Shaping a minibinder against a bacterial thioesterase domain

The target is a thioesterase domain-containing protein from the candidate phyla of bacteria. Its site combines a stretch of β-strand with a neighbouring helix and nearby loops.

The target sequence: MGEPALLHLKVRHYEVDSYGHVNHANYAHYFETARIEALEAVGLSLAEMQRQGYLIFAADLSIKYRSPAGVGETLEIITYIRDIRGARSLWVQEIREAGSRRVVATAEVTGAFMTETGRPVRAPQTFIEKLSALCVADAAAPGASHEPEIGGWRRWCLCRGRGLSGALRRMVA

The starting binder, a 65-residue miniprotein: MTVDVTRDDRRLTATVRVNGDTFTLRIRRESDGDYTVDIRFENFTPESRREAFRVLRRLMEEFMR

The two are predicted to dock like this:
């Protein structure tokens, strides 16, 4: 089992709108930068993958905006992979303001491996091995929602309540 | 490029077509006031993705005020 990647970045003046808030579309760029940095950390830079004939793109992007960020704030972006199947990978990301820990935005991103011509292709085993360092999957098969039922998700949340703090201990490095 | 938009007070759905590539944007204002955005990029080039994002960014800025 792997662990989340972390990226810290400071909001720049040119990234905000006239109200002093980060442009909503720019969060997609923050999330993308964090995914690229996570790939580099496990030896799969975009350039390295391209040399081997592979590209990776976001095929689906879902963002939930919780609280706007402003100029001068430091954002902490947590990135991990929840699942890898065939040509696709499900990335989970969260942005928090570093000082207050308030959740700024969250994302789920479907990454798709493609040939240079843009056709979907299964990730090579060597890529899967490297990506596994980012995989943070619950053994409880958490289901689609957090409900008070049989609740794989509920059991998953209980494990993560403490595990999340432990999973973030790498941030001290 | 063509842009088709459907919207009401709480939702916006847009389809952007660039050189045969299709991009779908859905924005929802949740009951608690938070927003959720979904974007789908099925077939694209770096150029068509960049052009579509310019339009999607503007739609998001206008709707999510």
């Amino acid at each position: 089992m792997g662990e989340p990647a972390l990226l810290h970045l400071k909001v720049r003046h040119y990234e905000v709108d006239s109200y002093g808030h980060v442009n909503h579309a720019n969060y997609a760029h923050y999330f993308e930068t964090a995914r690229i940095e996570a790939l580099e950390a496990v030896g799969l830079s975009l350039a390295e993958m391209q040399r081997q004939g592979y590209l990776i793109f976001a095929a689906d992007l879902s963002i939930k905006y919780r609280s706007p960020a402003g100029v001068g704030e430091t954002l902490e972006i947590i990135t991990y992979i929840r699942d890898i199947r065939g040509a696709r990978s499900l990335w989970v990301q969260e942005i928090r303001e570093a000082g207050s820990r308030r959740v700024v935005a969250t994302a789920e991103v479907t990454g798709a491996f493609m040939t240079e011509t843009g056709r979907p292709v299964r990730a090579p085993q060597t890529f899967i091995e490297k990506l596994s360092a980012l995989c943070v999957a619950d053994a409880a098969a958490p289901g689609a929602s957090h409900e008070p039922e049989i609740g794989g998700w509920r059991r998953w949340c209980l494990c993560r309540g403490r595990g999340l703090s432990g999973a973030l201990r790498r941030m001290v490095a | 490029m063509t842009v088709d938009v459907t919207r009401d007070d709480r939702r916006l759905t847009a389809t952007v077509r660039v050189n045969g590539d299709t991009f779908t944007l859905r924005i929802r204002r949740e009951s608690d006031g938070d927003y959720t955005v979904d974007i789908r990029f099925e077939n694209f080039t770096p150029e068509s993705r960049r052009e579509a994002f310019r339009v999607l960014r503007r739609l998001m800025e206008e709707f999510m005020r």

The structures, and whether each change helps or hurts binding, come from computation and have not been checked by experiment.

At the outset, the binder's fourth strand runs alongside the target's, with binder residues 35, 37, 39 and 41 making backbone hydrogen bonds to target Tyr65, Ile63, Leu61 and Ala59. The binder's helix lies against target Asn23, His24 and Ala25. Each variant is built on the best design so far and compared with it.

We begin with tryptophan in place of Ile39, which makes the binder much less likely to bind, by the model. Like isoleucine, the tryptophan pairs through its backbone with target Leu61 and rests against it. These contacts do not explain the loss, though an indole may be too bulky here.

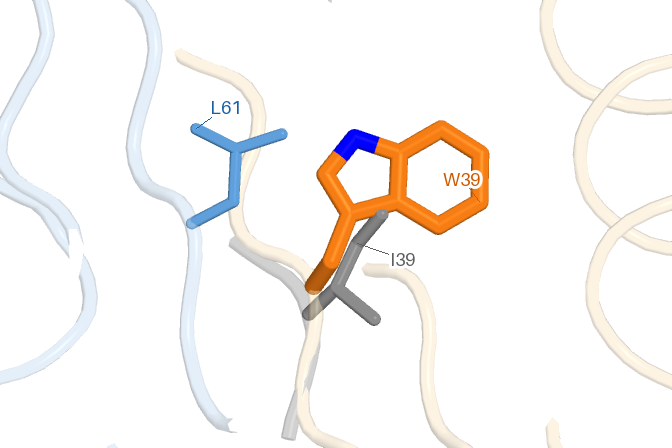
Tryptophan in place of Ile39 beside target Leu61, with the old binder laid onto the new pose, the old side chain gray, the new one orange and the target blue. Here and below, any dashes link polar atoms that lie close in one sampled model; only those that persist from model to model count as bonds in the text.

With asparagine in place of Asp38 and valine in place of Thr45, the model finds binding more likely, and both are carried forward. The aspartate hydrogen-bonded to target Ser62; asparagine keeps that bond and also reaches target Asp60 and the backbone of Leu61. An amide can donate hydrogen bonds and carries no charge to repel Asp60, which plausibly helps. Neither residue at binder position 45 makes steady contact, but the mutations are not tested separately.

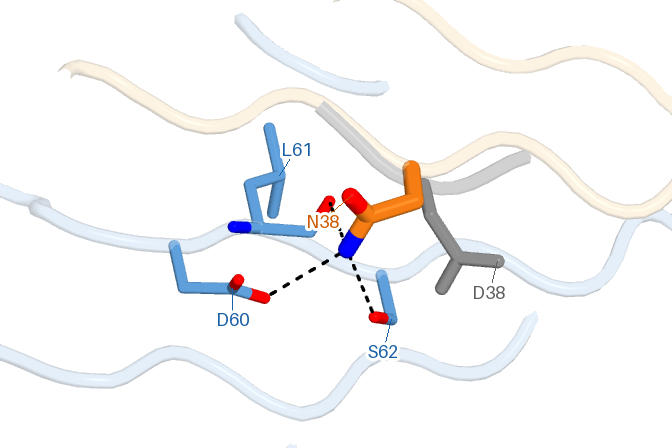
Asparagine in place of Asp38, with target Asp60, Leu61 and Ser62.

Glycine in place of Phe41, with leucine in place of Phe53, is far less likely to bind, by the model. Glycine keeps the backbone bond to target Ala59 but has no side chain to lay against it. The binder's Phe53 rested on target Ala25 and Ala28, whereas leucine finds no lasting partner, and the pose shifts. Losing either ring could be responsible.

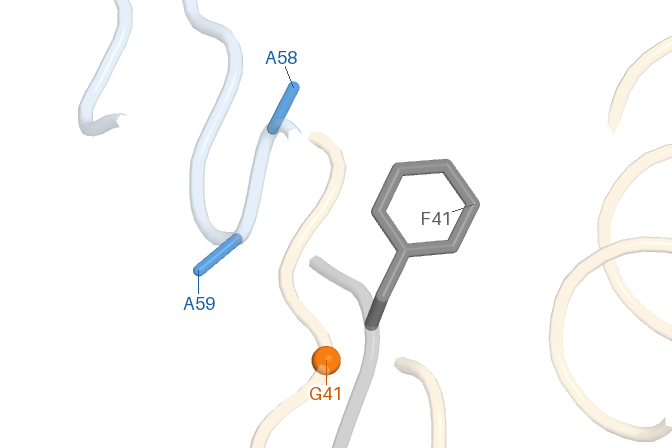
Glycine in place of Phe41, with target Ala58 and Ala59.

Next come tyrosine in place of Asn38 and lysine in place of Phe53, and the predicted chance of binding falls sharply. The model cannot place this binder reliably, so there are no new contacts to read. It has given up the amide that bonded to target Asp60, Leu61 and Ser62, and put a charge where a ring met the target's alanines.

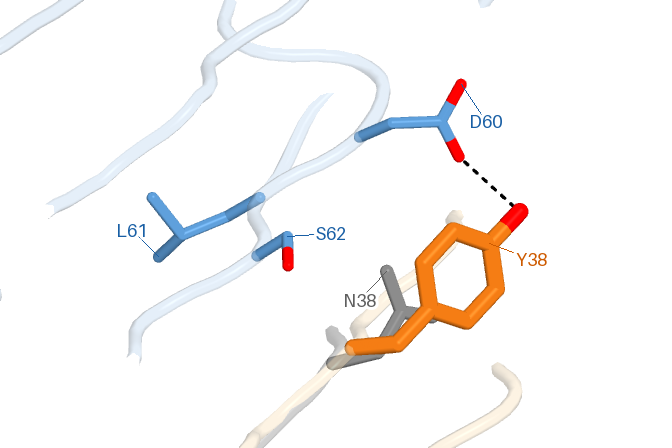
Tyrosine in place of Asn38, with target Asp60, Leu61 and Ser62.

Alanine in place of Phe53 and glutamine in place of Arg57 leave the binder much less likely to bind in the model. Glutamine still meets target Ala25, as arginine did, but the alanine leaves target Ala25 and Ala28 and only grazes Val172. The binder's Met60 also loses Ala25, while its Phe44 and Arg49 gain contacts with target Met114, Phe57 and Ala58. I suspect the missing ring leaves the helix poorly seated.

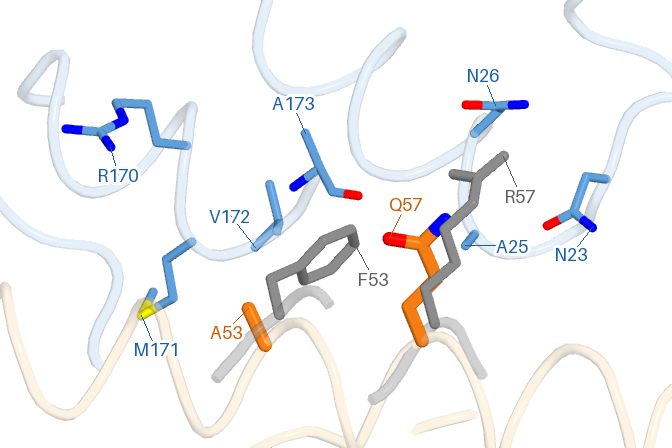
Alanine in place of Phe53 and glutamine in place of Arg57, with target Asn23, Ala25, Asn26 and Arg170 to Ala173.

The model rates a variant with valine in place of Asn38 and tryptophan in place of Arg65 as far less likely to bind. Valine touches target Ser62, but its side chain cannot form asparagine's hydrogen bonds. Tryptophan settles against target His24, where the arginine only brushed Tyr19. The lost polar bonds are a plausible cause, though the tryptophan may contribute.

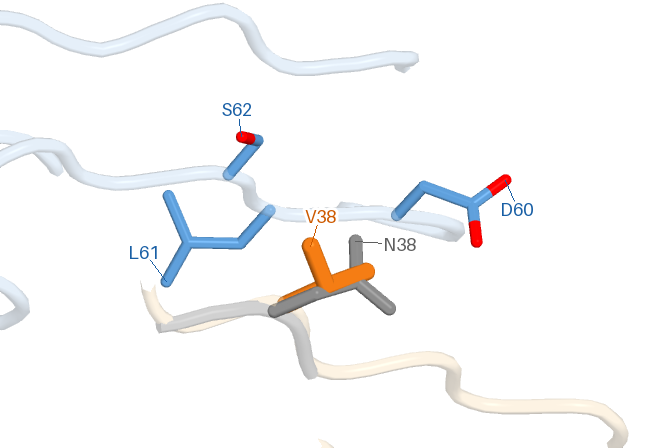
Valine in place of Asn38, with target Asp60, Leu61 and Ser62.

Glutamine in place of Asp34, together with threonine in place of Ile39, makes predicted binding much less likely. Glutamine trades the salt bridge with target Arg66 for a hydrogen bond to its backbone, and lies against target Tyr65 instead of Lys64. Threonine preserves the strand pairing, but the binder's Asn38 loses target Asp60 and Leu61. A smaller, more polar residue at 39 may support this stretch less well.

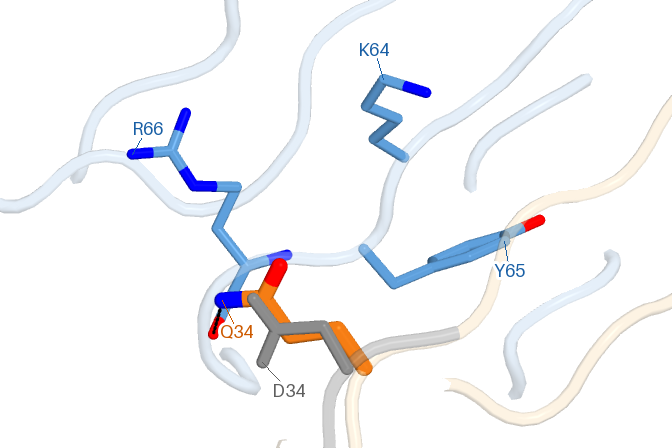
Glutamine in place of Asp34, with target Lys64, Tyr65 and Arg66.

With asparagine in place of Tyr35 and methionine in place of Phe53, the binder is far less likely to bind, by the model. Position 35 keeps its backbone bond to target Tyr65 but stops packing against it. Methionine, although hydrophobic, does not take over the contacts with target Ala25 and Ala28, and the binder's Asn38 loses target Ser62. The blame cannot be divided between the two lost rings.

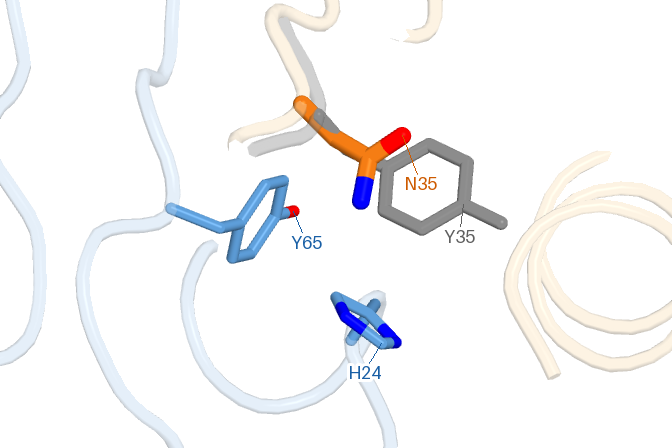
Asparagine in place of Tyr35, with target His24 and Tyr65.

Lysine in place of Glu30 and histidine in place of Phe53 make binding much less likely in the model. The glutamate's faint contact with target Lys64 disappears, and histidine merely skims target His29 instead of covering Ala25 and Ala28. The binder's Arg57 gains a hydrogen bond to target Asn26, while its Asn38 loses Ser62. A smaller, polar ring seems a poor substitute for phenylalanine, though it is not tested alone.

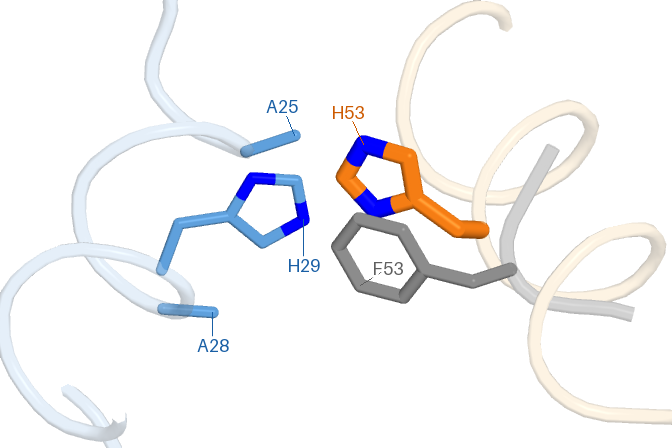
Histidine in place of Phe53, with target Ala25, Ala28 and His29.

Glutamine in place of Met64 is more likely to bind, by the model, and joins the best design so far. Methionine lay against target His24 and Tyr65, while glutamine hardly reaches His24. Elsewhere, the binder's Phe44, Phe53 and Leu56 gain target Met114, Leu61 and Ala25, respectively; its Tyr35 stops packing against Tyr65, and its Arg57 and Met60 leave Ala25. The benefit may come from letting the helix settle differently.

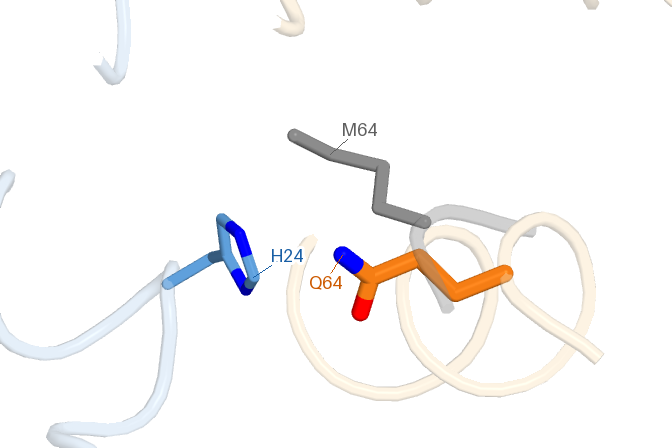
Glutamine in place of Met64 near target His24, with the old binder laid onto the new pose.

A variant with glutamate in place of Phe44 and lysine in place of Arg49 is about as likely to bind, by the model, and is set aside. Lysine preserves the salt bridge to target Glu32. Glutamate keeps phenylalanine's contacts with target Phe57 and Met114, exchanges Leu55 for Ala59, and forms a salt bridge with Arg88. That charge pair may make up for the lost ring.

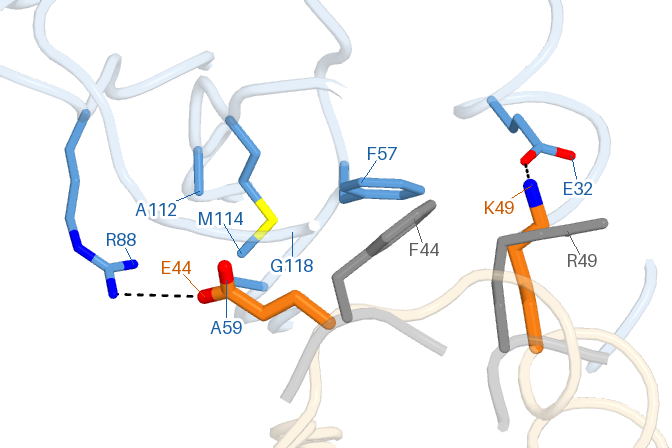
Glutamate in place of Phe44 and lysine in place of Arg49, with target Glu32, Phe57, Ala59, Arg88, Ala112, Met114 and Gly118.

Valine in place of Phe44 makes the binder far less likely to bind in the model. Where phenylalanine spanned target Leu55, Phe57 and Met114, valine only just reaches Phe57, and the binder's Thr36 loses target Lys64. Taken with the glutamate result, this suggests that reach matters more here than hydrophobicity alone.

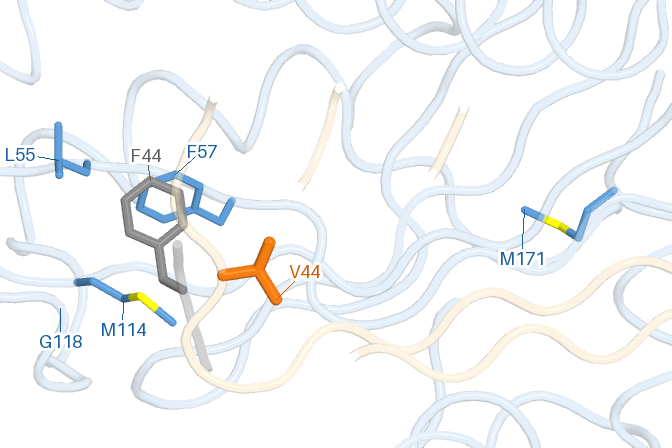
Valine in place of Phe44, with target Leu55, Phe57, Met114, Gly118 and Met171.

With asparagine in place of Asp34 and glutamate in place of Arg49, predicted binding becomes more likely, and both are kept. Asparagine lies against target Tyr65 and Arg66, giving up the contact with Lys64 and the salt bridge to Arg66. Glutamate replaces the salt bridge to target Glu32 with a close approach of like charges. The contacts do not explain the gain, but neither bridge appears essential.

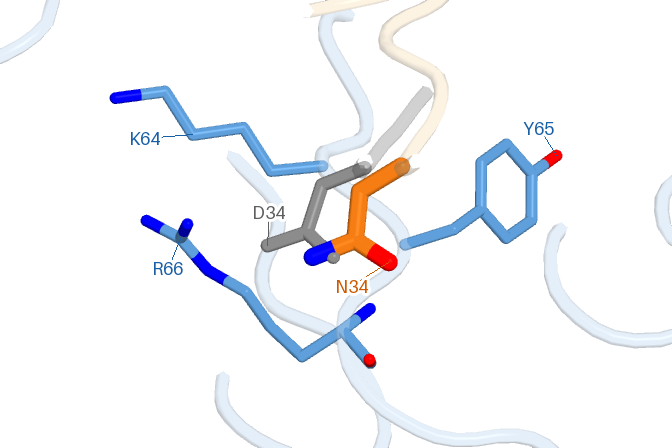
Asparagine in place of Asp34, with target Lys64, Tyr65 and Arg66.

On this background, tryptophan in place of Ile39 is much less likely to bind, by the model. It retains the strand pairing, packs against target Asp60 and Leu61, and hydrogen-bonds to the backbone of Ala58. The binder's Tyr35 and Glu49 gain contacts too, but its Asn38 loses target Asp60 and Leu61, and its Phe53 loses Leu61. The large ring probably makes its contacts at its neighbours' expense.

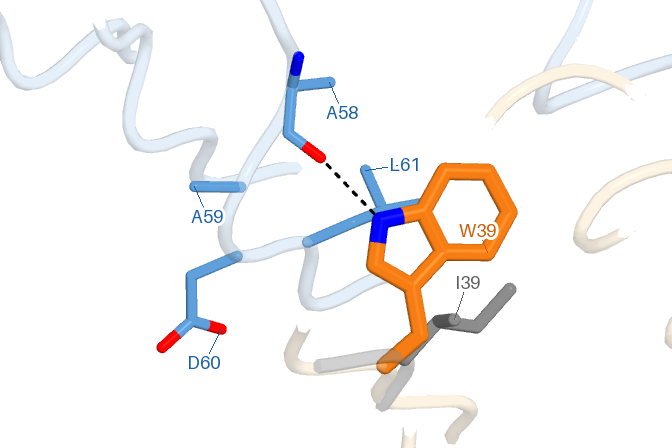
Tryptophan in place of Ile39, with target Ala58, Ala59, Asp60 and Leu61.

Glutamine in place of Arg57 leaves the modelled likelihood of binding essentially unchanged and is not kept. Arginine touched target Asn23 and Ala25, and glutamine holds only Asn23. The binder's Glu61 loses its hydrogen bond to Asn23, and its Phe44 loses target Pro120, so these contacts seem dispensable. This also points toward Ala53 as the trouble in the earlier pairing, although the background differs.

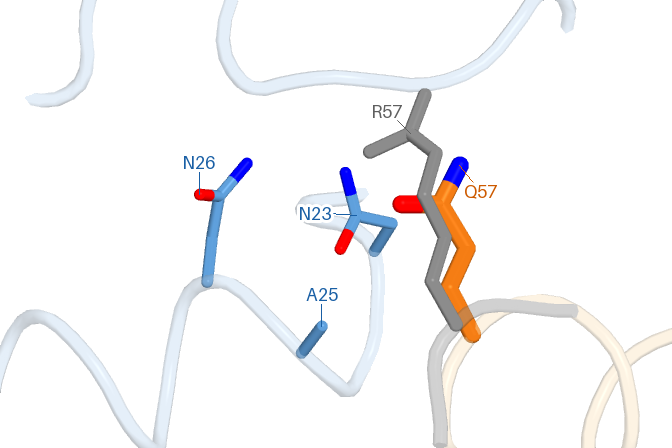
Glutamine in place of Arg57, with target Asn23, Ala25 and Asn26.

Combining glutamate in place of Asp4 with glutamine in place of Arg57 gives a binder about as likely to bind, by the model, and the best design so far stands. Neither acid at position 4 has a steady partner on the target. Glutamine again keeps only target Asn23, whose bond to the binder's Glu61 is again lost.

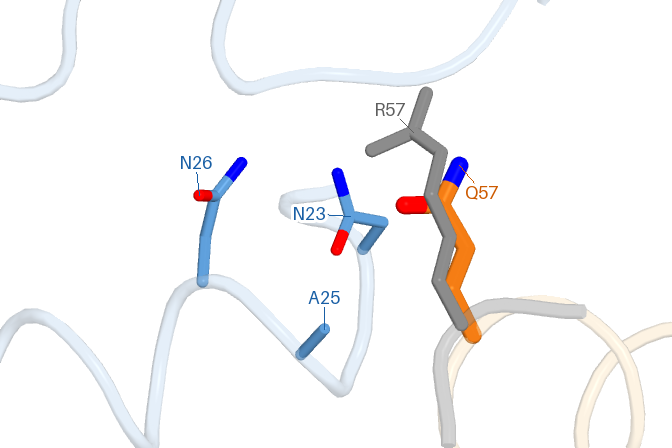
Glutamine in place of Arg57 in the double variant, with target Asn23, Ala25 and Asn26.

Histidine in place of Arg40 and tryptophan in place of Phe41 make predicted binding neither more nor less likely, and are not adopted. Histidine turns the salt bridge with target Asp60 into a hydrogen bond. Tryptophan keeps the backbone pairing and spreads from target Ala59 across Ala58, Asp60 and Leu61, while the binder's Phe44 loses target Pro120. There appears to be room for a larger ring at 41.

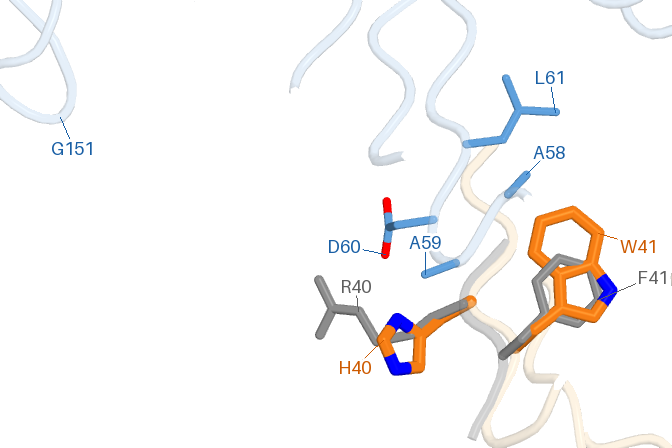
Histidine in place of Arg40 and tryptophan in place of Phe41, with target Ala58 to Leu61 and Gly151.

The best design overall carries Asn34, Asn38, Val45, Glu49 and Gln64. By the model it is far more likely to bind than the starting binder, and its interface is predicted with confidence.

Its sequence: MTVDVTRDDRRLTATVRVNGDTFTLRIRRESDGNYTVNIRFENFVPESEREAFRVLRRLMEEFQR

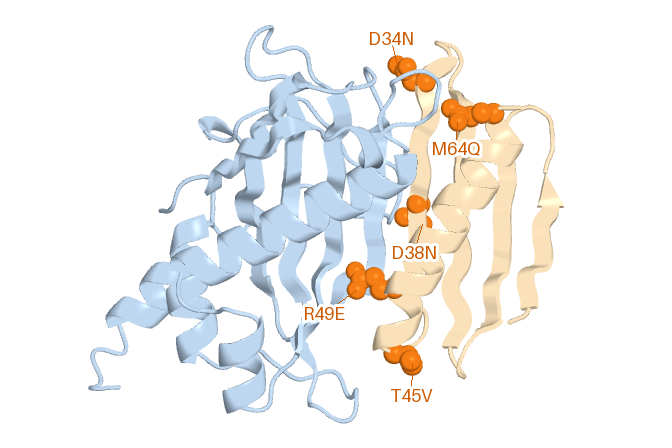
The whole final complex, with the target pale blue, the binder pale orange and the side chains that differ from the start as orange spheres.

For this target, the predictions favor a binder strand paired through positions 35, 37, 39 and 41 with target Tyr65, Ile63, Leu61 and Ala59. Along it they favor tyrosine at 35, isoleucine at 39, an aromatic at 41, asparagine at 38 facing target Asp60 and Ser62, and a hydrogen-bond donor at 40 for Asp60. Binder position 44 seems to need enough length to reach target Phe57 and Met114. On the binder's helix they favor phenylalanine at 53, against target Ala28, His29 and Leu61, and glutamine over methionine at 64, while 57 tolerates glutamine and the salt bridges from 34 and 49 look optional.

The clearest things the predictions argue against are tryptophan at 39 and valine at 44. Every variant that replaces Phe53 or Asn38, or puts asparagine at 35, threonine at 39 or glycine at 41, also fares poorly, though always alongside another mutation.